# Mutational analysis of a minibinder against an Imm21 family immunity protein

The surface covered by the binder was built largely from loops and strands, with a glycine-rich loop, exposed hydrophobic side chains and scattered acidic groups. It belonged to an Imm21 family immunity protein from Betaproteobacteria.

Target sequence: MRAHWINSNGGPYILASSYAASLWRATNGIFADNSDEYANDYQRACEINGYAGVIQSDDRSILVIDDLPSDLAVYLNTDTEAVLVKWVGAESDEKIWAALDAEMEFPFQILDFDFQITESELVIFDSSELFADVGENKLFLKLSLGVYSVEVLNYEPHDQLILQLFRLRRFLSTTTP

Starting 67-residue binder: MSRRDREALTDEELVREARELLEAVRRAPPGGYTKPEVRRALKEIMAGNEHIPRAFPELAREILKLV

Here is the predicted structure of the unmutated complex.
């Protein structure tokens, strides 16, 4: 389900359970100086390099969605899969959805870490914000519990459509621990 | 007045702005730029532009590797 586009004030997005999001410690976009008196969740998120990474906060894994600071939306959310879209360059939202709907196969690159989902109600928002302050500038997902691959695709079918896609996809799970 | 009132940049201007940022980050002493500062600068360069030339995300990633 398409929700709406959210933005960041230059920080990476985080994906966390609703509970973990409520505990997220941020400086409201203020950059910490070298004194590190603001050693907080936001600063840890900003230390992630590459497309994405995982940090631990209060014994919960939090996915950091890094790389380009573009607007983000949900393209797909099933019980075992989510696909997120960063708007790098496109003429309109309608052209984005039409291109994604027409594509039969996406050659995602699987990143070299897994992400564990232990609570099914998830939220995505700007890591520089306190959750209480984001208002409607957040995305919701619902995913079953389990271990997920984190996958990325720089999708550029032509020069006027440049997207970055992120996919979470649950590994085939067993009922045993 | 918001910087969002500025005109969209041409492709060449976008790439030039990104290259200037890359050189600024390269010339700075260690810790002279932080990742949040660089990400904010990149977002400001992109603001108001629907089209982004392919060279821009390539330069942006190069800059982000330095911080």

All structures were computed, and changes in binding reflected a model's assessment of each interface rather than measurement. Every mutant was made from, and compared with, the best design so far, termed the template. Mutated residues belong to the binder, and the partners they touch belong to the target.

## E37D and R39T

In the binder's second helix, Glu37 rested against target Phe31. Arg39 hydrogen-bonded to the backbone of Gly10, Gly11 and Asp67 and paired with Asp66, but lay near the like-charged Lys86. Of the starting design and this mutant, the better predicted binder was the mutant, which became the template. Asp37 made no lasting contact, while Thr39 lay against Asn9, Gly11 and Pro69 and hydrogen-bonded to the Gly11 backbone. A short polar side chain may have suited this loop while avoiding repulsion, although neither mutation was tested alone.

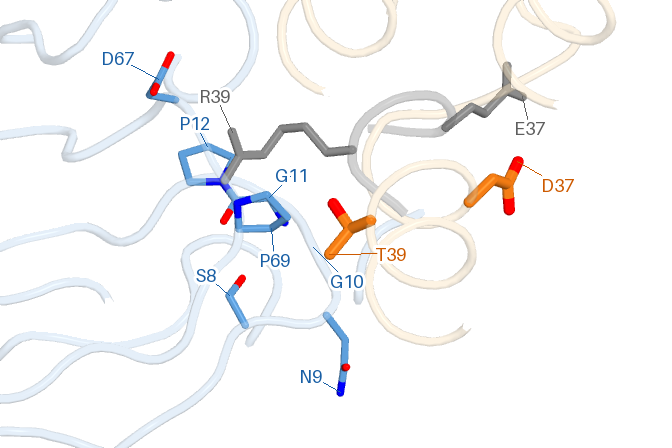
R39T and E37D near target Asn9, Gly10, Gly11 and Pro69, with old side chains gray, new ones orange and target residues blue. In every panel, a dashed line is a polar contact in that particular model; a bond that most other predictions lack is treated as absent in the text.

## T39L and R61A

Thr39 held the glycine-rich loop, while Arg61, in the third helix, touched Leu68, formed a salt bridge with Asp67 and hydrogen-bonded to Asn154. Modeling suggested that the binder lost much of its affinity upon these mutations, and the template was kept. The mutant could not be placed reliably, perhaps because both replacements lacked hydrogen-bonding side chains.

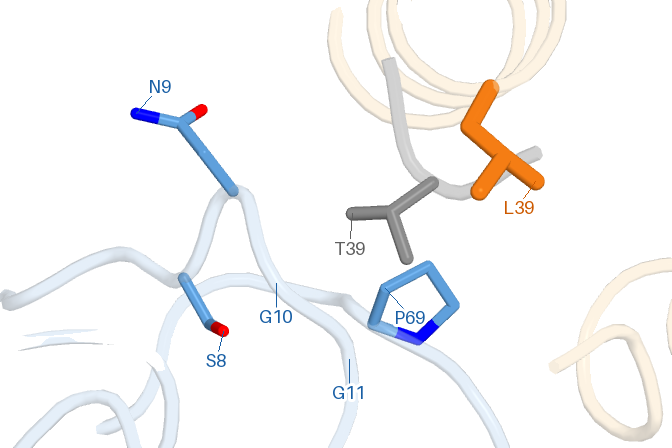
T39L overlaid on the template pose, beside target Asn9, Gly11 and Pro69.

## P36V, E50R and R54L

Pro36 in the second helix touched Gly10 and Tyr42, loop residue Glu50 met Glu91, and Arg54 in the third helix paired with Glu156. With these mutations installed, the design was predicted to be an inferior binder and was dropped. Its position was uncertain, although loss of the Glu156 salt bridge may have contributed.

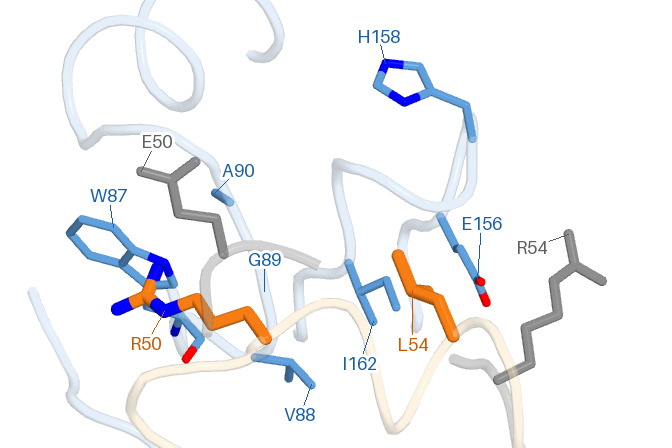
E50R and R54L overlaid on the template pose, near target Trp87, Ala90 and Glu156.

## I52V, R61P and L64Q

Loop residue Ile52 lay against Val88, Arg61 bound Asp67, and nearby Leu64 grazed Asp67, Leu68 and Pro69. Introducing these mutations sharply lowered predicted binding, so the template stood. No dependable complex emerged. Proline could have distorted the third helix, and valine offered less reach toward Val88.

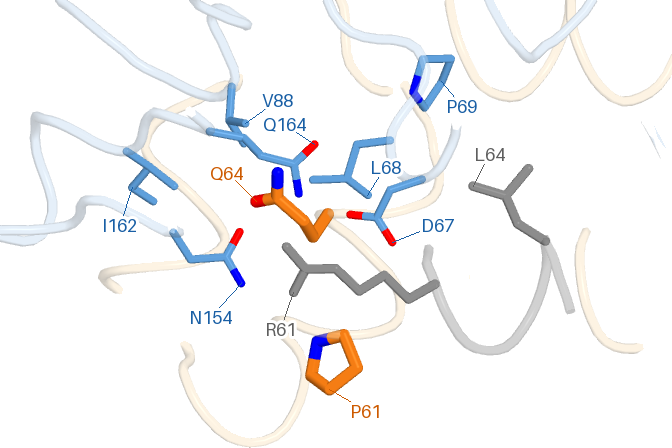
R61P and L64Q overlaid on the template pose, near target Asp67, Leu68 and Pro69.

## E50D, R61E and L64M

Glu50 adjoined Glu91, Arg61 complemented the charge of Asp67, and Leu64 lay at the margin. Between template and mutant, the better predicted binder was by far the template, which was retained. The mutant's binding mode was unresolved, but a glutamate facing Asp67 would plausibly have been repelled.

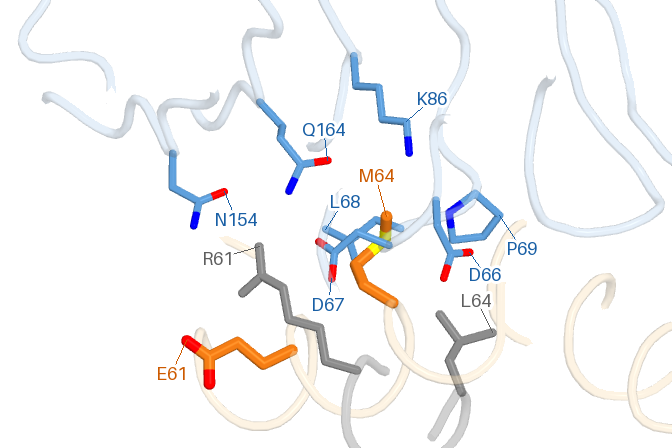
R61E and L64M overlaid on the template pose, near target Asp66, Asp67 and Leu68.

## E50P, H51L and R61H

In the binder's loop, Glu50 touched Glu91 and His51 touched Gln160, while Arg61 still engaged Asp67, Leu68 and Asn154. Modeling suggested a gain in affinity, and all three mutations were carried forward. Pro50 made backbone hydrogen bonds with Trp87 and Ala90, and Leu51 spread across Ala90, Glu91 and Gln160. His61 hydrogen-bonded to Asp67 and touched Leu68, so a salt bridge appeared dispensable there. A stiffer, less acidic loop may have helped, though the contributions were not separated.

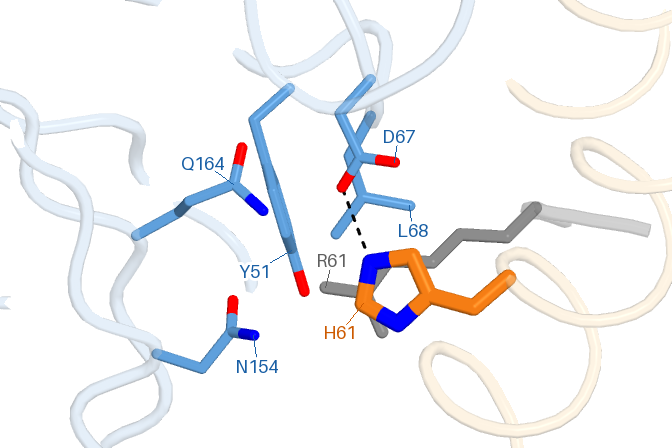
R61H beside target Asp67, Leu68 and Asn154.

## E7P and K43A

Glu7, in the opening loop, had no persistent partner. Lys43, in the second helix, touched Asn9 and Pro69, hydrogen-bonded to the Ser8 backbone and paired with Asp71. With both mutations in place, the design was a superior binder in prediction and became the template. Pro7 stayed clear of the target, and Ala43 touched only Pro69. These contacts did not explain the gain, although alanine may have stabilized the helix.

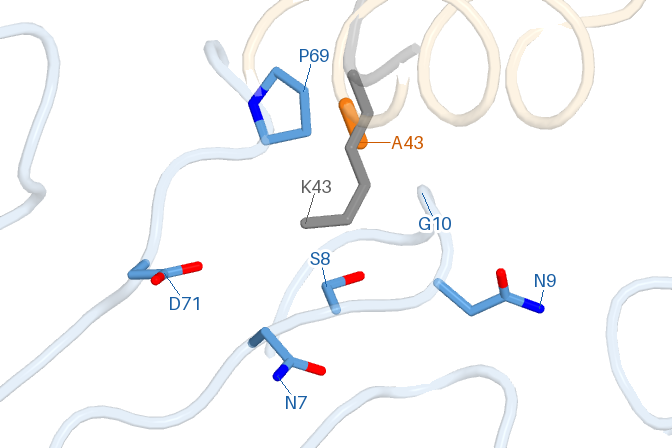
K43A near target Ser8, Asn9, Pro69 and Asp71.

## M1F, R40I and L64D

Met1 had no regular partner, Arg40 in the second helix brushed Asn9, Gly10 and Gly29, and Leu64 skirted Asp67 and Leu68. Introducing these mutations greatly reduced computed binding, and they were discarded. The model found no convincing placement. Asp64 may have brought unwelcome negative charge toward target Asp67 or weakened the binder's fold.

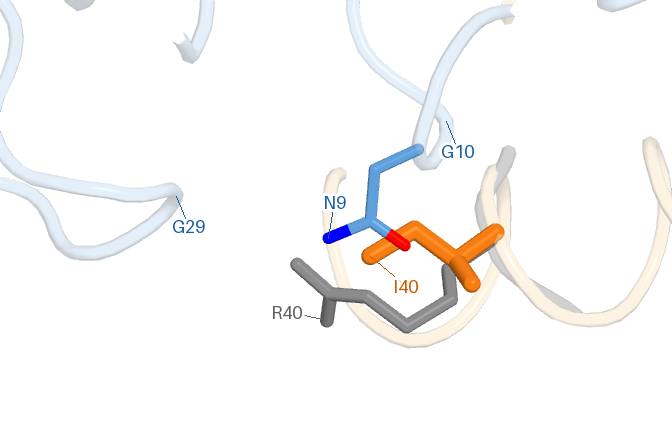
R40I overlaid on the template pose, near target Asn9, Gly10 and Gly29.

## R40K, A43I and L51Y

Arg40 was peripheral, Ala43 sat against Pro69, and Leu51 covered Ala90, Glu91 and Gln160. Of the two designs, the template was the much better predicted binder and remained in use. The mutant lacked a credible orientation. Branched isoleucine or bulky tyrosine might have crowded these sites.

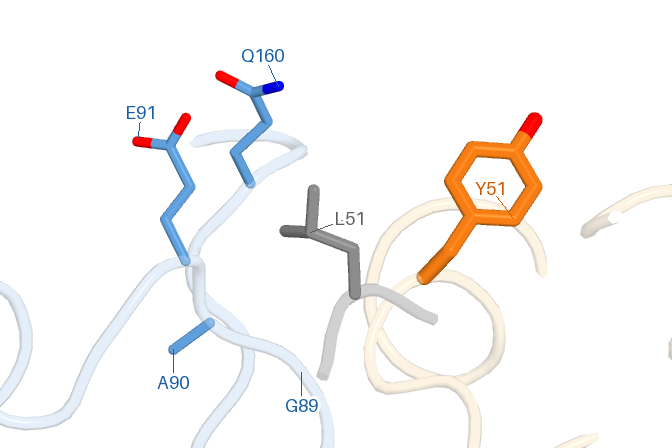
L51Y overlaid on the template pose, beside target Ala90, Glu91 and Gln160.

## K35R, I52K and R54K

Lys35, in the second helix, touched Cys46, hydrogen-bonded to the Ile48 backbone and paired with Asp66. Ile52 covered Val88, and Arg54 paired with Glu156. Modeling indicated a large loss of affinity, leaving the template unchanged. No trustworthy interface was obtained. K35R and R54K conserved charge, making a lysine against hydrophobic Val88 a plausible but unproven cause.

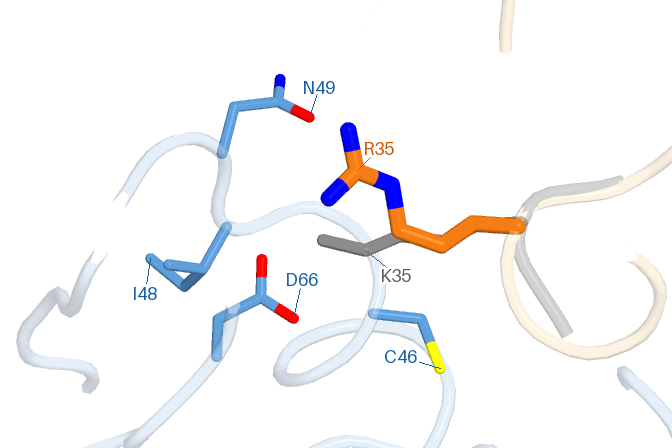
K35R overlaid on the template pose, near target Cys46, Ile48 and Asp66.

## R26L, P53G and P57V

Arg26 in the first helix had no stable partner, loop residue Pro53 grazed Ile162, and Pro57 in the third helix touched Val88. With these mutations installed, the design was expected to bind better and became the template. Leu26 remained off the interface and Gly53 still only skimmed Ile162, while Val57 met Leu68. That hydrophobic pairing, or relaxation of the backbone without the prolines, may have been responsible.

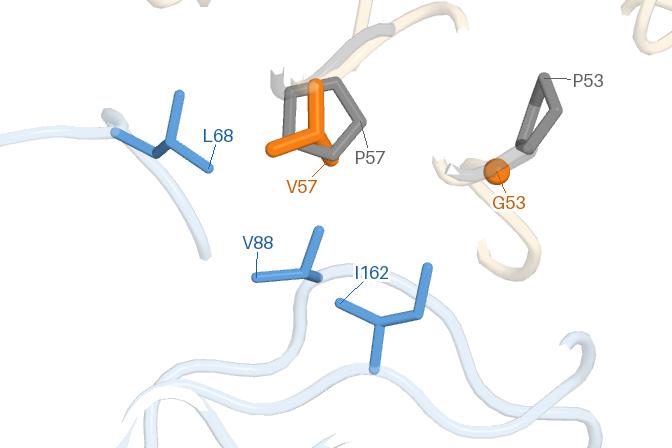
P57V and P53G near target Leu68, Val88 and Ile162.

## G53N and R54M

Gly53 lay at the edge of Ile162, and Arg54 formed its salt bridge with Glu156. Introducing the pair lowered predicted binding, and neither was kept. Asn53 added no substantial contact, while Met54 lay against Glu156 and Ile162. This packing apparently did not compensate for the lost charge pair, although Asn53 may have shared responsibility.

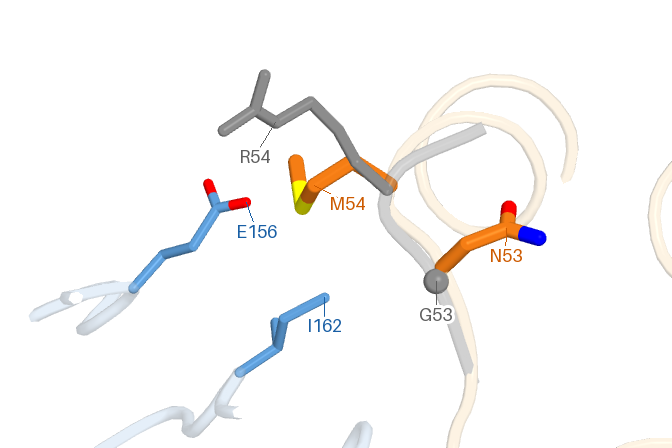
R54M and G53N beside target Glu156 and Ile162.

## M1W and K35Y

Met1 now brushed Asn7, while Lys35 hydrogen-bonded to the backbone of Cys46 and Ile48 and paired with Asp66. The comparison of predicted binding strongly favored the template, which was retained. The mutant's placement was doubtful, probably because tyrosine could not reproduce the interactions of a charged amine.

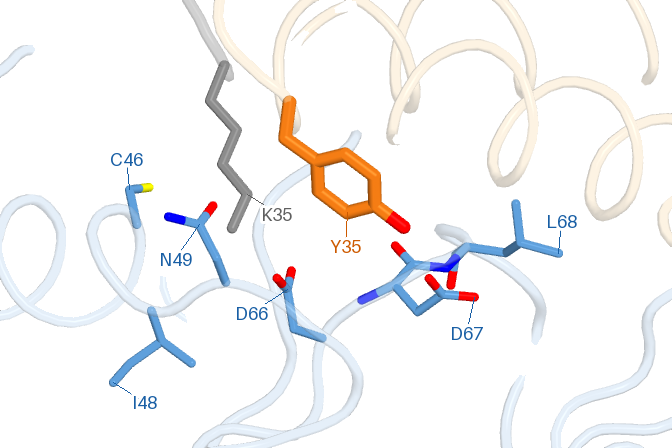
K35Y overlaid on the template pose, near target Cys46, Ile48 and Asp66.

## R4M, K35F and L51N

Arg4, in the opening loop, grazed Asp71, Lys35 occupied the site beside Asp66, and Leu51 covered Ala90, Glu91 and Gln160. Modeling suggested that affinity fell steeply, and the mutant was set aside. No reliable arrangement was found. Phenylalanine removed the amine at position 35 and asparagine reduced nonpolar surface at 51, either of which could have mattered.

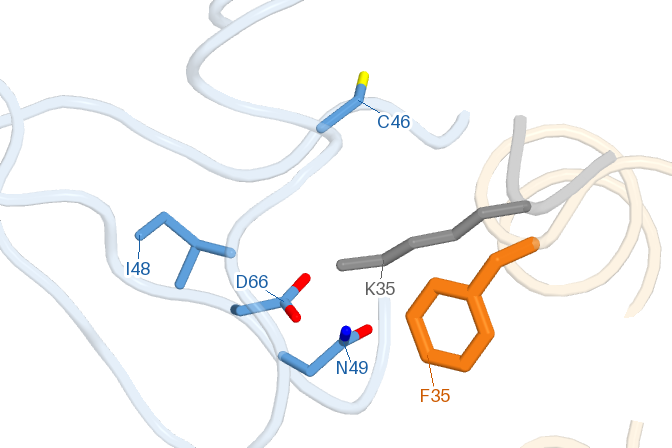
K35F overlaid on the template pose, beside target Cys46, Ile48 and Asp66.

## R40N, M46E and L51E

Arg40 fringed the glycine-rich loop, Met46 in the second helix rested on Pro69, and Leu51 adjoined Ala90 and Glu91. With these mutations, the design was a far inferior predicted binder and was not pursued. Its orientation was uncertain, but replacing hydrophobic contacts with carboxylates probably suited this acidic surface poorly.

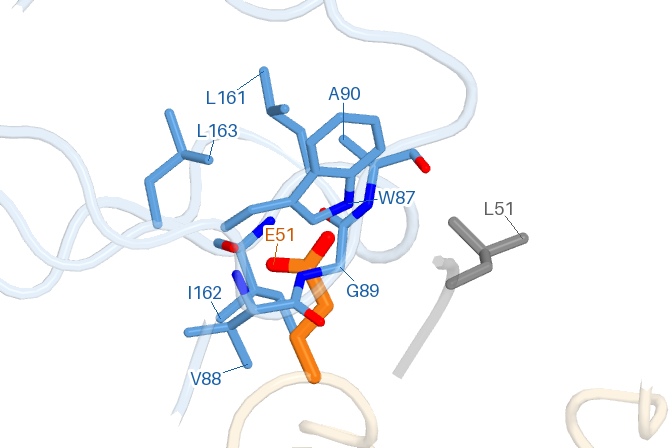
L51E overlaid on the template pose, near target Val88, Gly89 and Ala90.

## R3P and T39V

Arg3, in the opening loop, hydrogen-bonded to Asn9 and the Ser8 backbone, while Thr39 hydrogen-bonded to the Gly10 backbone. Introducing these mutations weakened computed binding, and the template was kept. Pro3 had no lasting partner, and Val39 touched Gly10, Gly11 and Pro69 without hydrogen bonding. Since valine resembles threonine in shape, the lost polar contacts at either position were the likely cause.

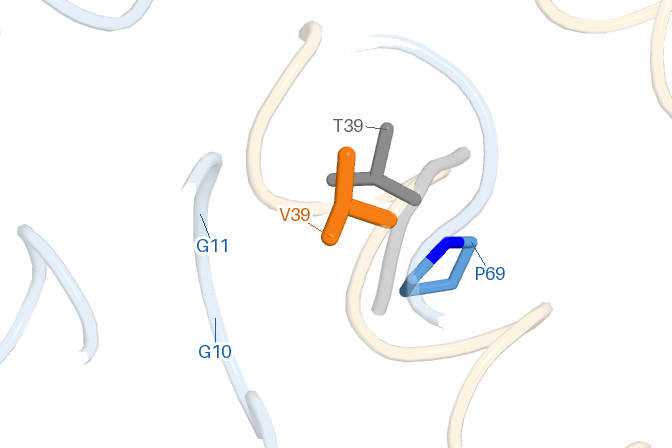
T39V beside target Gly10, Gly11 and Pro69.

## The final design and the preferences of the target

The best design carried E7P, R26L, E37D, R39T, K43A, E50P, H51L, P53G, P57V and R61H. It had a confidently modeled interface and was predicted to bind far better than the starting design.

Final sequence: MSRRDRPALTDEELVREARELLEAVLRAPPGGYTKPDVTRALAEIMAGNPLIGRAFVELAHEILKLV

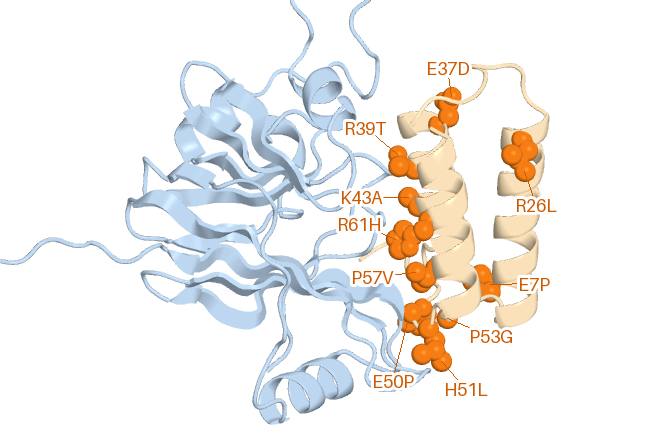
The final complex, with the target pale blue, the binder pale orange and side chains differing from the start shown as orange spheres.

Because mutations were made in groups, preferences at single positions remained inferences. The predictions favored binder Lys35 at target Asp66 and the neighboring backbone, Arg54 opposite Glu156, and a hydrogen-bonding side chain such as His61 at Asp67. The target's glycine-rich loop was best served by a small polar residue, binder Thr39, supported by Arg3.

Nonpolar side chains carried the remainder: binder Pro36 on target Phe31 and Cys46; Leu42, Ala43 and Met46 around Pro69; Leu51 on Ala90; Ile52 on Val88; and Val57 on Leu68. Binder Pro50 added backbone hydrogen bonds with target Trp87 and Ala90. The predictions disfavored designs that replaced Lys35 or Arg54, made position 39 purely hydrophobic, exchanged Leu51 or Ile52 for polar or charged residues, or brought new acidic groups toward the target's own.